A binder for this site had to accommodate three kinds of chemistry side by side: a loop of consecutive aspartates, positively charged arginines, and a helical surface of glycine and nonpolar residues. Covering the nonpolar surface risked burying nearby charges without partners. The target was a DUF4174 domain-containing protein from Polymorphobacter, and the binder was a 92-residue minibinder. All structures were computer models, and all effects on binding were predicted from them rather than measured.

Target sequence: MRWQHRVLLVSAPDDDDPELVRQRGIFAAMQAAAGERDLVMVTVVGDVVGGAWDAATTLRRRHRLDGDRFVAVLIGKDGGEKSRSGTAVTAGELVADIDAMPMRRGGER

Starting binder sequence: SDEEFLKKLLEQIKKEVFKEILKEFGEENKELAKKFLKKFAEELYKLIVELFEELKAMGLSYEQIRKISMKIFTRYMVAKFKKFRKAELAKQ

Folding the sequences together gives this model.
């Protein structure tokens, strides 16, 4: 995943978080654009990780996530944090952020 | 119209949520599920409208929005019901 994909890492306290619901809907609607950019979404909800096999606590600690609130973090193919939001990130914002990355400006995926 | 679509979508989601609640938690929860849906219908509708506006701006059709919304909001409401049920039973 890290070497092949960018990651939208989404942390929320539980499955009934309104911003998580919104983020899941947005991502479901942008699958083609996400696929073109090698973007996947990984969710960390409560103590459970969706989309990747890492412990929720480890992911939250590594990315300085507060398990008490919604946070979405965009992670580049270099494993570095590129942006962070306390509310759901729109498809337009994700595309713009990824397309501004040096790798994309250089003509790479 | 968008308003007609959204009102129909709300009712479709409520029906699916009711069905999934009874499937997951058992038929004895029928009255609790009705109470839950009545209590949270307005909040659910606000979320449906918010997602609708986002997806429509992305160019999705009503049918595409319906499919995504049915999946997303059923999951959301079943999770919310689990918490609601736990809280209601604790009041006993």
């Amino acid at each position: 995943m890290r070497w092949q994909h960018r990651v939208l890492l989404v942390s929320a306290p539980d499955d009934d978080d309104p911003e998580l619901v919104r983020q899941r809907g947005i991502f479901a609607a942008m699958q083609a654009a996400a696929g073109e950019r090698d973007l996947v979404m990984v969710t960390v909800v409560g103590d459970v990780v969706g989309g990747a096999w890492d412990a929720a606590t480890t992911l939250r600690r590594r990315h300085r996530l507060d398990g008490d609130r919604f946070v979405a973090v965009l992670i580049g193919k270099d494993g570095g944090e590129k942006s962070r939001s306390g509310t759901a990130v729109t498809a337009g914002e994700l595309v713009a952020d990824i397309d501004a990355m040096p790798m994309r400006r250089g003509g790479e995926r | 119209s968008d308003e007609e679509f959204l009102k129909k979508l709300l009712e479709q989601i409520k029906k699916e949520v009711f069905k999934e609640i009874l499937k997951e938690f058992g038929e004895e929860n029928k009255e609790l599920a009705k109470k839950f849906l009545k209590k949270f219908a307005e909040e659910l509708y606000k979320l449906i409208v918010e997602l609708f506006e986002e997806l429509k701006a992305m160019g999705l059709s009503y049918e595409q929005i319906r499919k995504i919304s049915m999946k997303i909001f059923t999951r959301y409401m079943v999770a919310k019901f689990k918490k609601f049920r736990k809280a209601e039973l604790a009041k006993q």

The starting binder, which served as the first reference, engaged the target mainly through its second and third helices. On helix 2, L51 lay against target G25 and E54 formed a salt bridge with target R22. On helix 3, I68, I72 and F73 covered the target's helical surface, while R75, Y76, K80 and K83 reached its acidic loop, D14 to D16. Every mutation below was made in the binder.

The first design combined E54I, I68L and I72K, and ranked far worse. It could not be placed reliably on the target, so its contacts were unknown. Isoleucine could not replace the salt bridge to target R22, and lysine put a positive charge where I72 had touched target R24. Either might have been costly, as might reshaping I68 beside target A28 and A29.

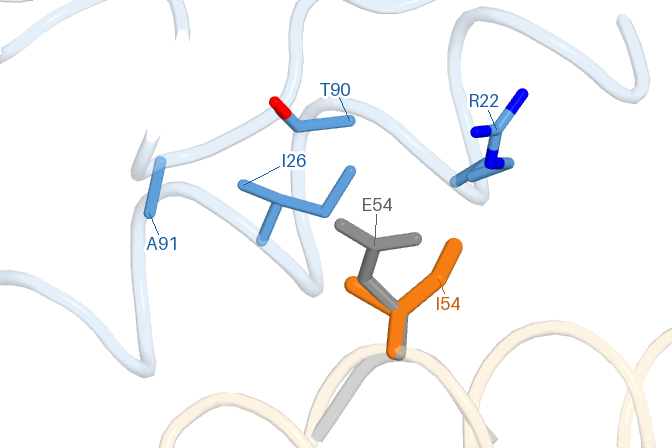
E54I overlaid on the reference pose near target R22 and I26, with the old side chain gray, the new one orange and target residues blue. In every panel, a dashed line is a polar contact in that particular model; the text counts only contacts that most of the models share.

With F73L and Y76A, predicted affinity fell sharply. Both aromatic rings had touched target V21, and Y76 also met target D16. The smaller replacements may have left that surface poorly covered, although no dependable pose emerged to show it.

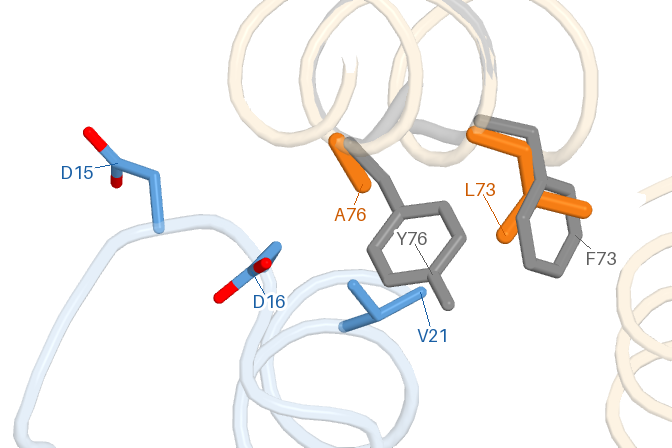
Y76A and F73L overlaid on the reference pose, with target D15, D16 and V21.

Pairing L47I with Y76L greatly reduced predicted binding. L47, on helix 2, had only grazed target P18, whereas Y76 had more contact to lose. The binding arrangement was uncertain, and the two effects could not be separated.

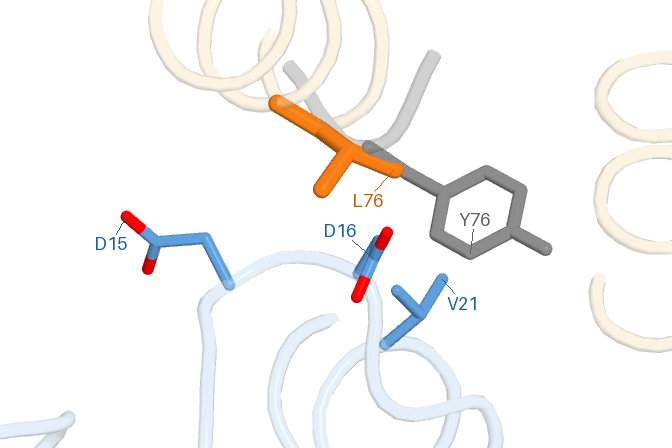
Y76L beside target D15, D16 and V21.

The design carrying E54P and Y76F was expected to be a much weaker binder, and its placement was unresolved. Phenylalanine kept the ring but lacked tyrosine's hydroxyl. Proline removed the charge facing target R22 and, having no backbone amide hydrogen, could also have distorted helix 2.

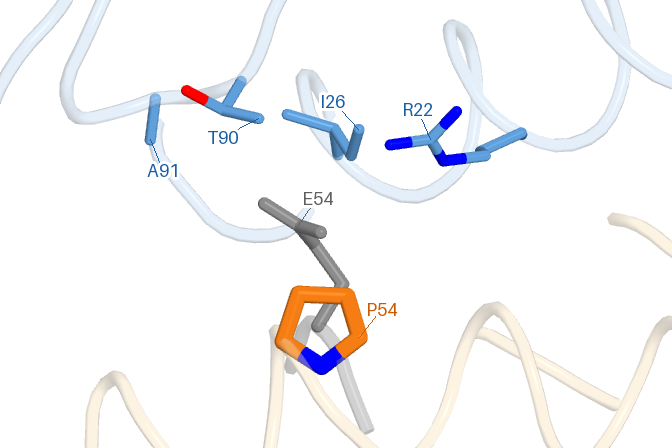
E54P overlaid on the reference pose near target R22 and I26.

E54L, L55F and L60I together ranked far below the reference. F55 made fuller contact with target G25 and A29 than L55 had, but L54 made no steady contact, and the loop residue I60 only brushed target A29. Binder L51 shifted from target G25 to R22, and binder M58 lost target M30 and A91. The added ring apparently could not offset the lost salt bridge and packing.

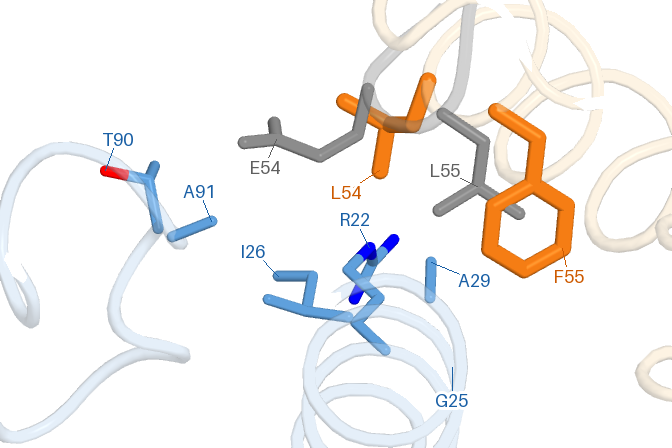
L55F and E54L with target R22, G25, I26 and A29.

Predicted affinity was much lower with E54L, I72T and R75E, and the model gave no trustworthy pose. The mutations removed the partner of target R22, shrank the side chain over target V21, R24 and G25, and reversed the charge paired with target D15. Two salt bridges were thus forfeited at once.

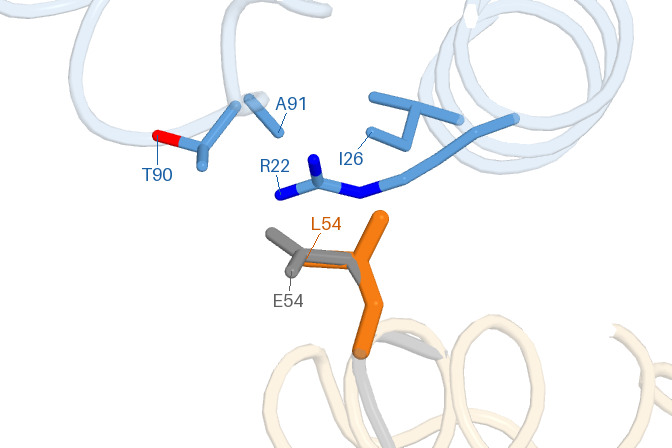
E54L overlaid on the reference pose near target R22 and I26.

E50V with E54D improved predicted binding. E50 had made no steady contact, whereas V50 rested against target R22, whose side chain has a nonpolar stem as well as a charged tip. The shorter D54 kept both the salt bridge to R22 and the contact with target I26. Binder K80 gained a salt bridge to target D16, while binder R75 no longer leaned on target R24. Packing against an arginine while still pairing its charge plausibly helped. Both mutations were carried into the new reference.

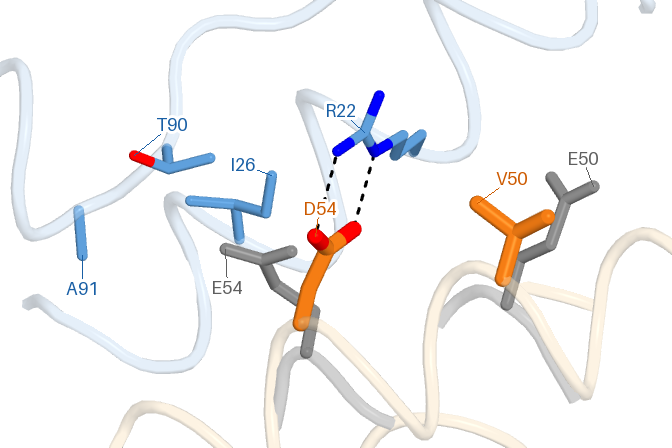
E54D and E50V with target R22 and I26.

Introducing L51P and K83H gave a far worse ranking and no reliable complex. Proline could have disrupted helix 2 where L51 met target G25. Histidine, mostly uncharged at neutral pH, was a poor substitute for a lysine that had bridged target D14 and D16.

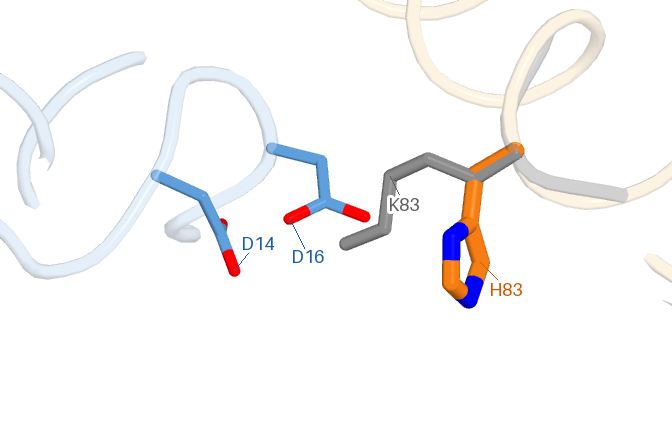
K83H overlaid on the reference pose near target D14 and D16.

For R75Q, Y76R and K80N, predicted affinity decreased steeply. Arginine at 76 might have seemed suited to the acidic loop, but it replaced a ring touching target V21, and asparagine gave up the salt bridge from K80 to target D16. Glutamine removed a like charge near target R24. Without a credible pose, these effects could not be weighed.

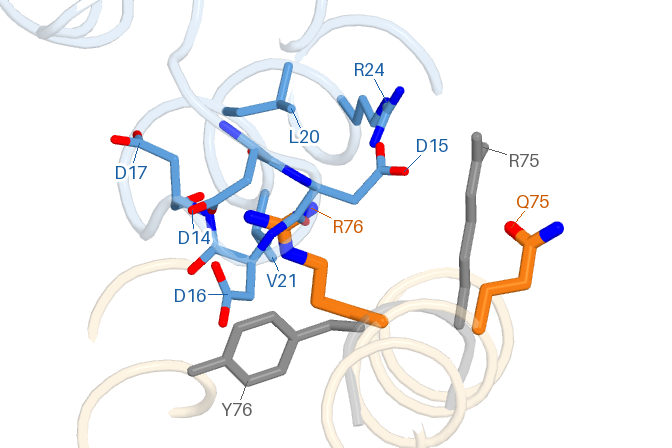
Y76R and R75Q overlaid on the reference pose, with target D14 to D17, V21 and R24.

I68Y with Y76L was expected to bind much more weakly, and its position on the target was unclear. I68 had fitted against the small target residues G25, A28 and A29, where a bulky tyrosine might have held the helices apart. Leucine again replaced the ring beside target D16 and V21.

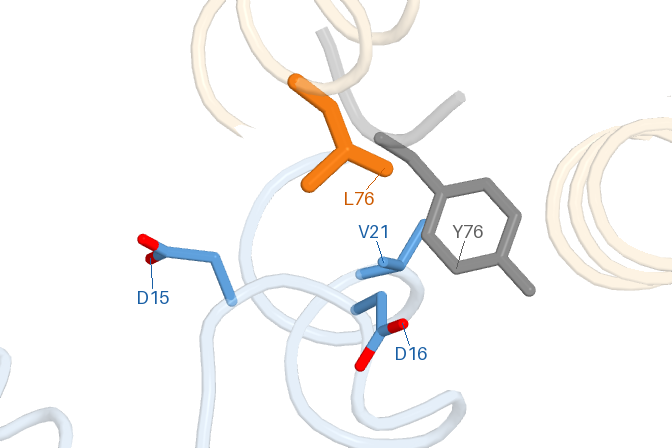
Y76L near target D15, D16 and V21.

The combination of L51F, D54E and K83R ranked far worse. Both charges were conserved, and glutamate at 54 had already paired with target R22 in the starting binder. Crowding by phenylalanine at target G25, or altered geometry at target D14 and D16, was therefore more suspect, but no pose was firm enough to tell.

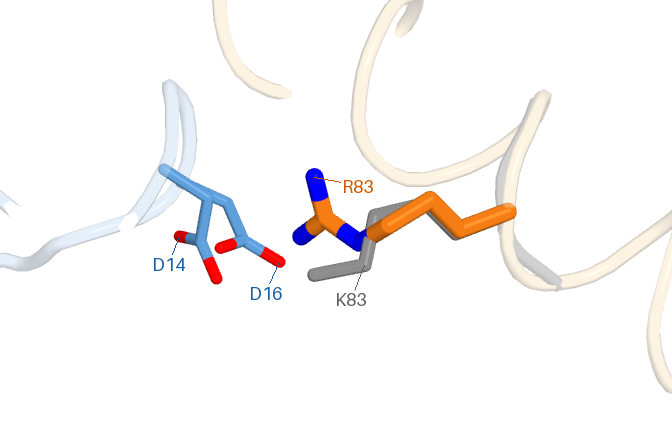
K83R overlaid on the reference pose near target D14 and D16.

With D54E, I72E and Y76M, predicted affinity increased. E54 retained the contacts with target R22 and I26. E72 gave up the isoleucine's contacts with target V21 and G25 but stayed against R24, where its negative charge may have been welcome even without a salt bridge. The flexible M76 lay along target D15 and D16, instead of D16 and V21. No single mutation could be credited, and all three were carried forward in the new reference.

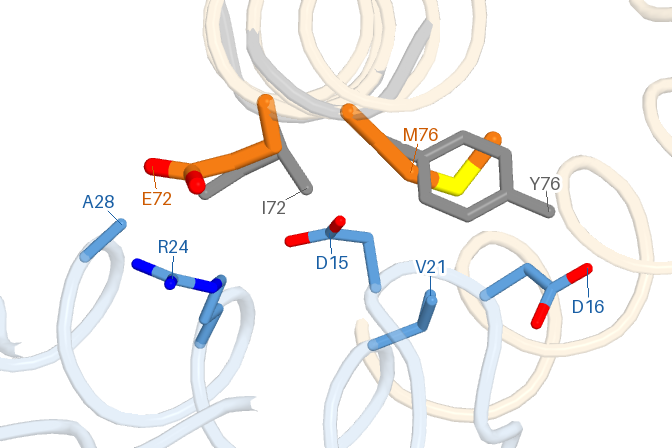
Y76M and I72E with target D15, D16, V21 and R24, the old binder overlaid on the new pose.

Predicted binding was greatly reduced by V50E, E72I and M76F, which recreated the starting binder except for phenylalanine at 76. E50 lost the contact with target R22, I72 again touched target V21, R24 and G25, and F76 met target D16 and V21. Binder R75 also recovered a salt bridge to target D15. Restoring nonpolar contact with V21 was evidently not sufficient.

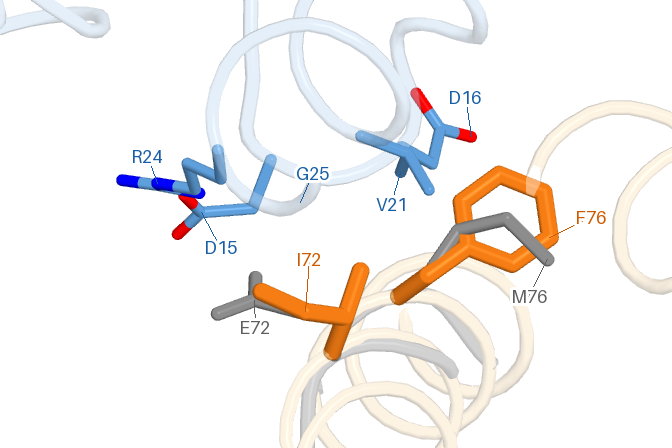
M76F and E72I with target D15, D16, V21 and R24, the old binder overlaid on the new pose.

A design with L51M, R75S and K80E ranked far lower and found no convincing placement. Methionine altered the fit at target G25, and serine removed the positive charge near target R24. The clearest chemical liability was E80, which replaced the partner of target D16 with a like charge.

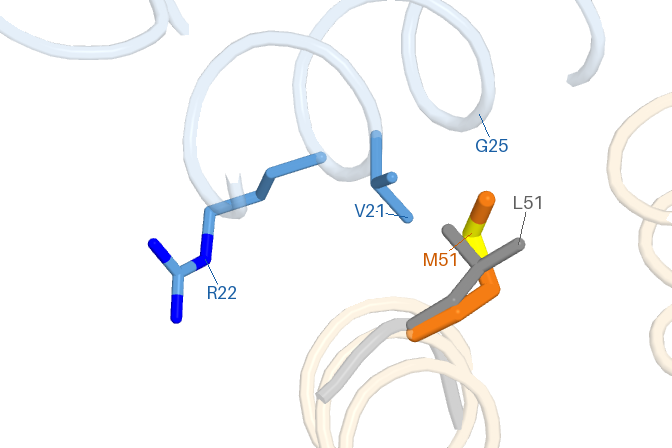
L51M overlaid on the reference pose near target V21, R22 and G25.

E54A and M76E lowered predicted affinity markedly. Alanine could not pair with target R22, and glutamate brought a negative charge to the position beside target D15 and D16. Both were plausible penalties, though the pose was undetermined.

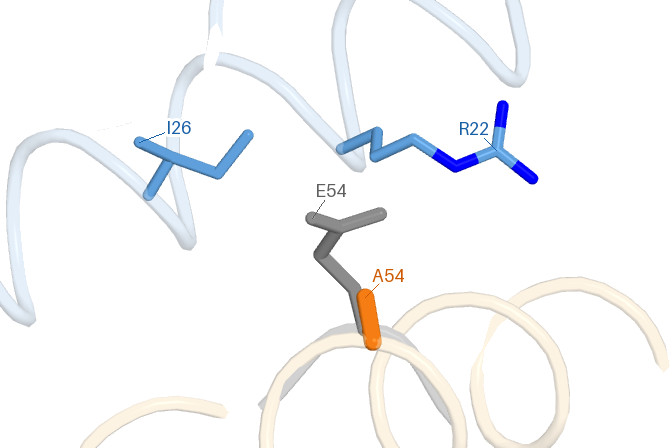
E54A overlaid on the reference pose near target R22 and I26.

E72S, F73L and K83E yielded a much weaker predicted binder with no dependable pose. The first two shrank the side chains touching target R24 and V21, respectively. The third probably turned attraction to target D14 into repulsion.

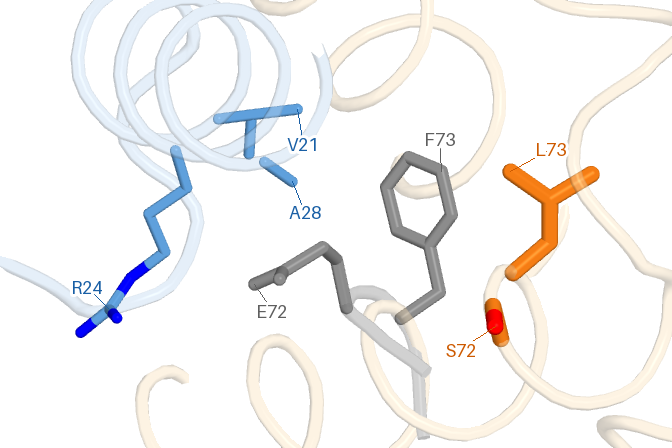
E72S and F73L overlaid on the reference pose, with target V21 and R24.

With V50I, E54S and E72D, the ranking was far worse. Isoleucine added bulk beside target R22, and aspartate shortened the reach toward target R24. Serine's loss of the charge at 54 seemed the most drastic change, but the complex was too uncertain to confirm its role.

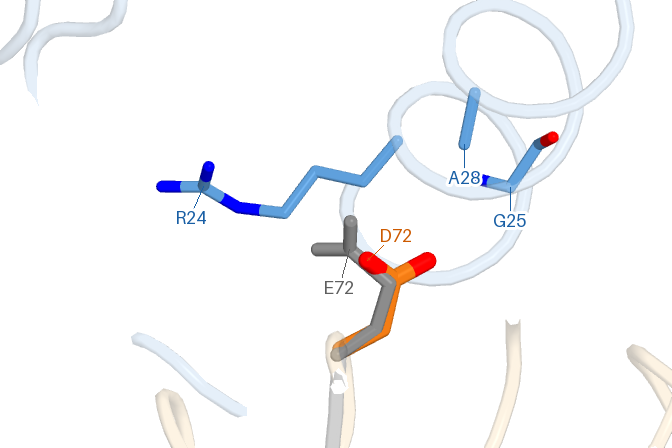
E72D overlaid on the reference pose near target R24, G25 and A28.

L47V, E54L and L60I sharply decreased predicted affinity, leaving the pose unresolved. In this reference, L47 touched target D16, P18 and V21, a span that valine might not have covered. Leucine at 54 again removed the partner of target R22, and isoleucine reshaped the loop contact with target A29.

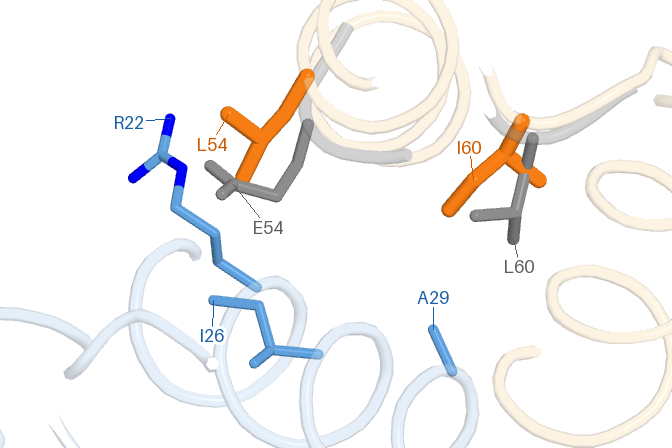
E54L and L60I with target R22, I26 and A29.

The best design overall was the one produced by D54E, I72E and Y76M. Because position 54 had returned to glutamate, it differed from the start only by E50V, I72E and Y76M. It ranked far better than the starting binder, and its interface was modelled with confidence.

Best binder sequence: SDEEFLKKLLEQIKKEVFKEILKEFGEENKELAKKFLKKFAEELYKLIVVLFEELKAMGLSYEQIRKISMKEFTRMMVAKFKKFRKAELAKQ

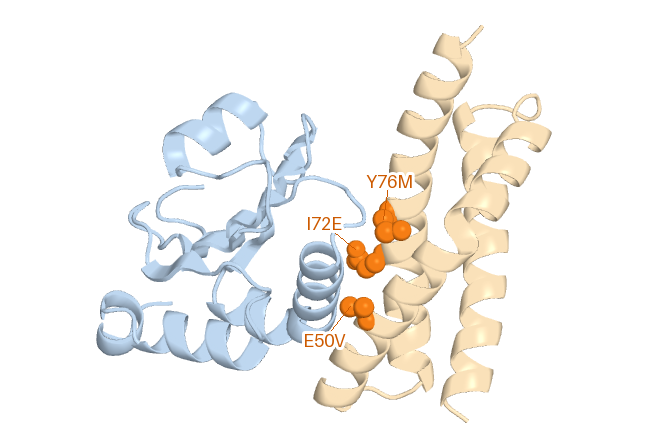
The whole final complex, with the target pale blue, the binder pale orange and side chains that differ from the start as orange spheres.

Taken together, the predictions favored a binder that paired the target's charges while fitting closely over its helical surface. Target R22 was best served by glutamate or aspartate at binder position 54, with valine alongside at 50. The acidic loop was met by K80, K83 and the uncharged, flexible M76, while E72 lay against target R24. Binder L47, L51, L55, M58, L60, I68 and F73 supplied the nonpolar contacts along target P18 to A29.

The predictions disfavored designs that removed the acid at 54, placed acids at 76, 80 or 83, put proline in helix 2, or introduced aromatic rings at 51, 55 or 68 against the target's glycine and alanines. Since every design changed several residues, these preferences were inferred from combinations rather than established one position at a time.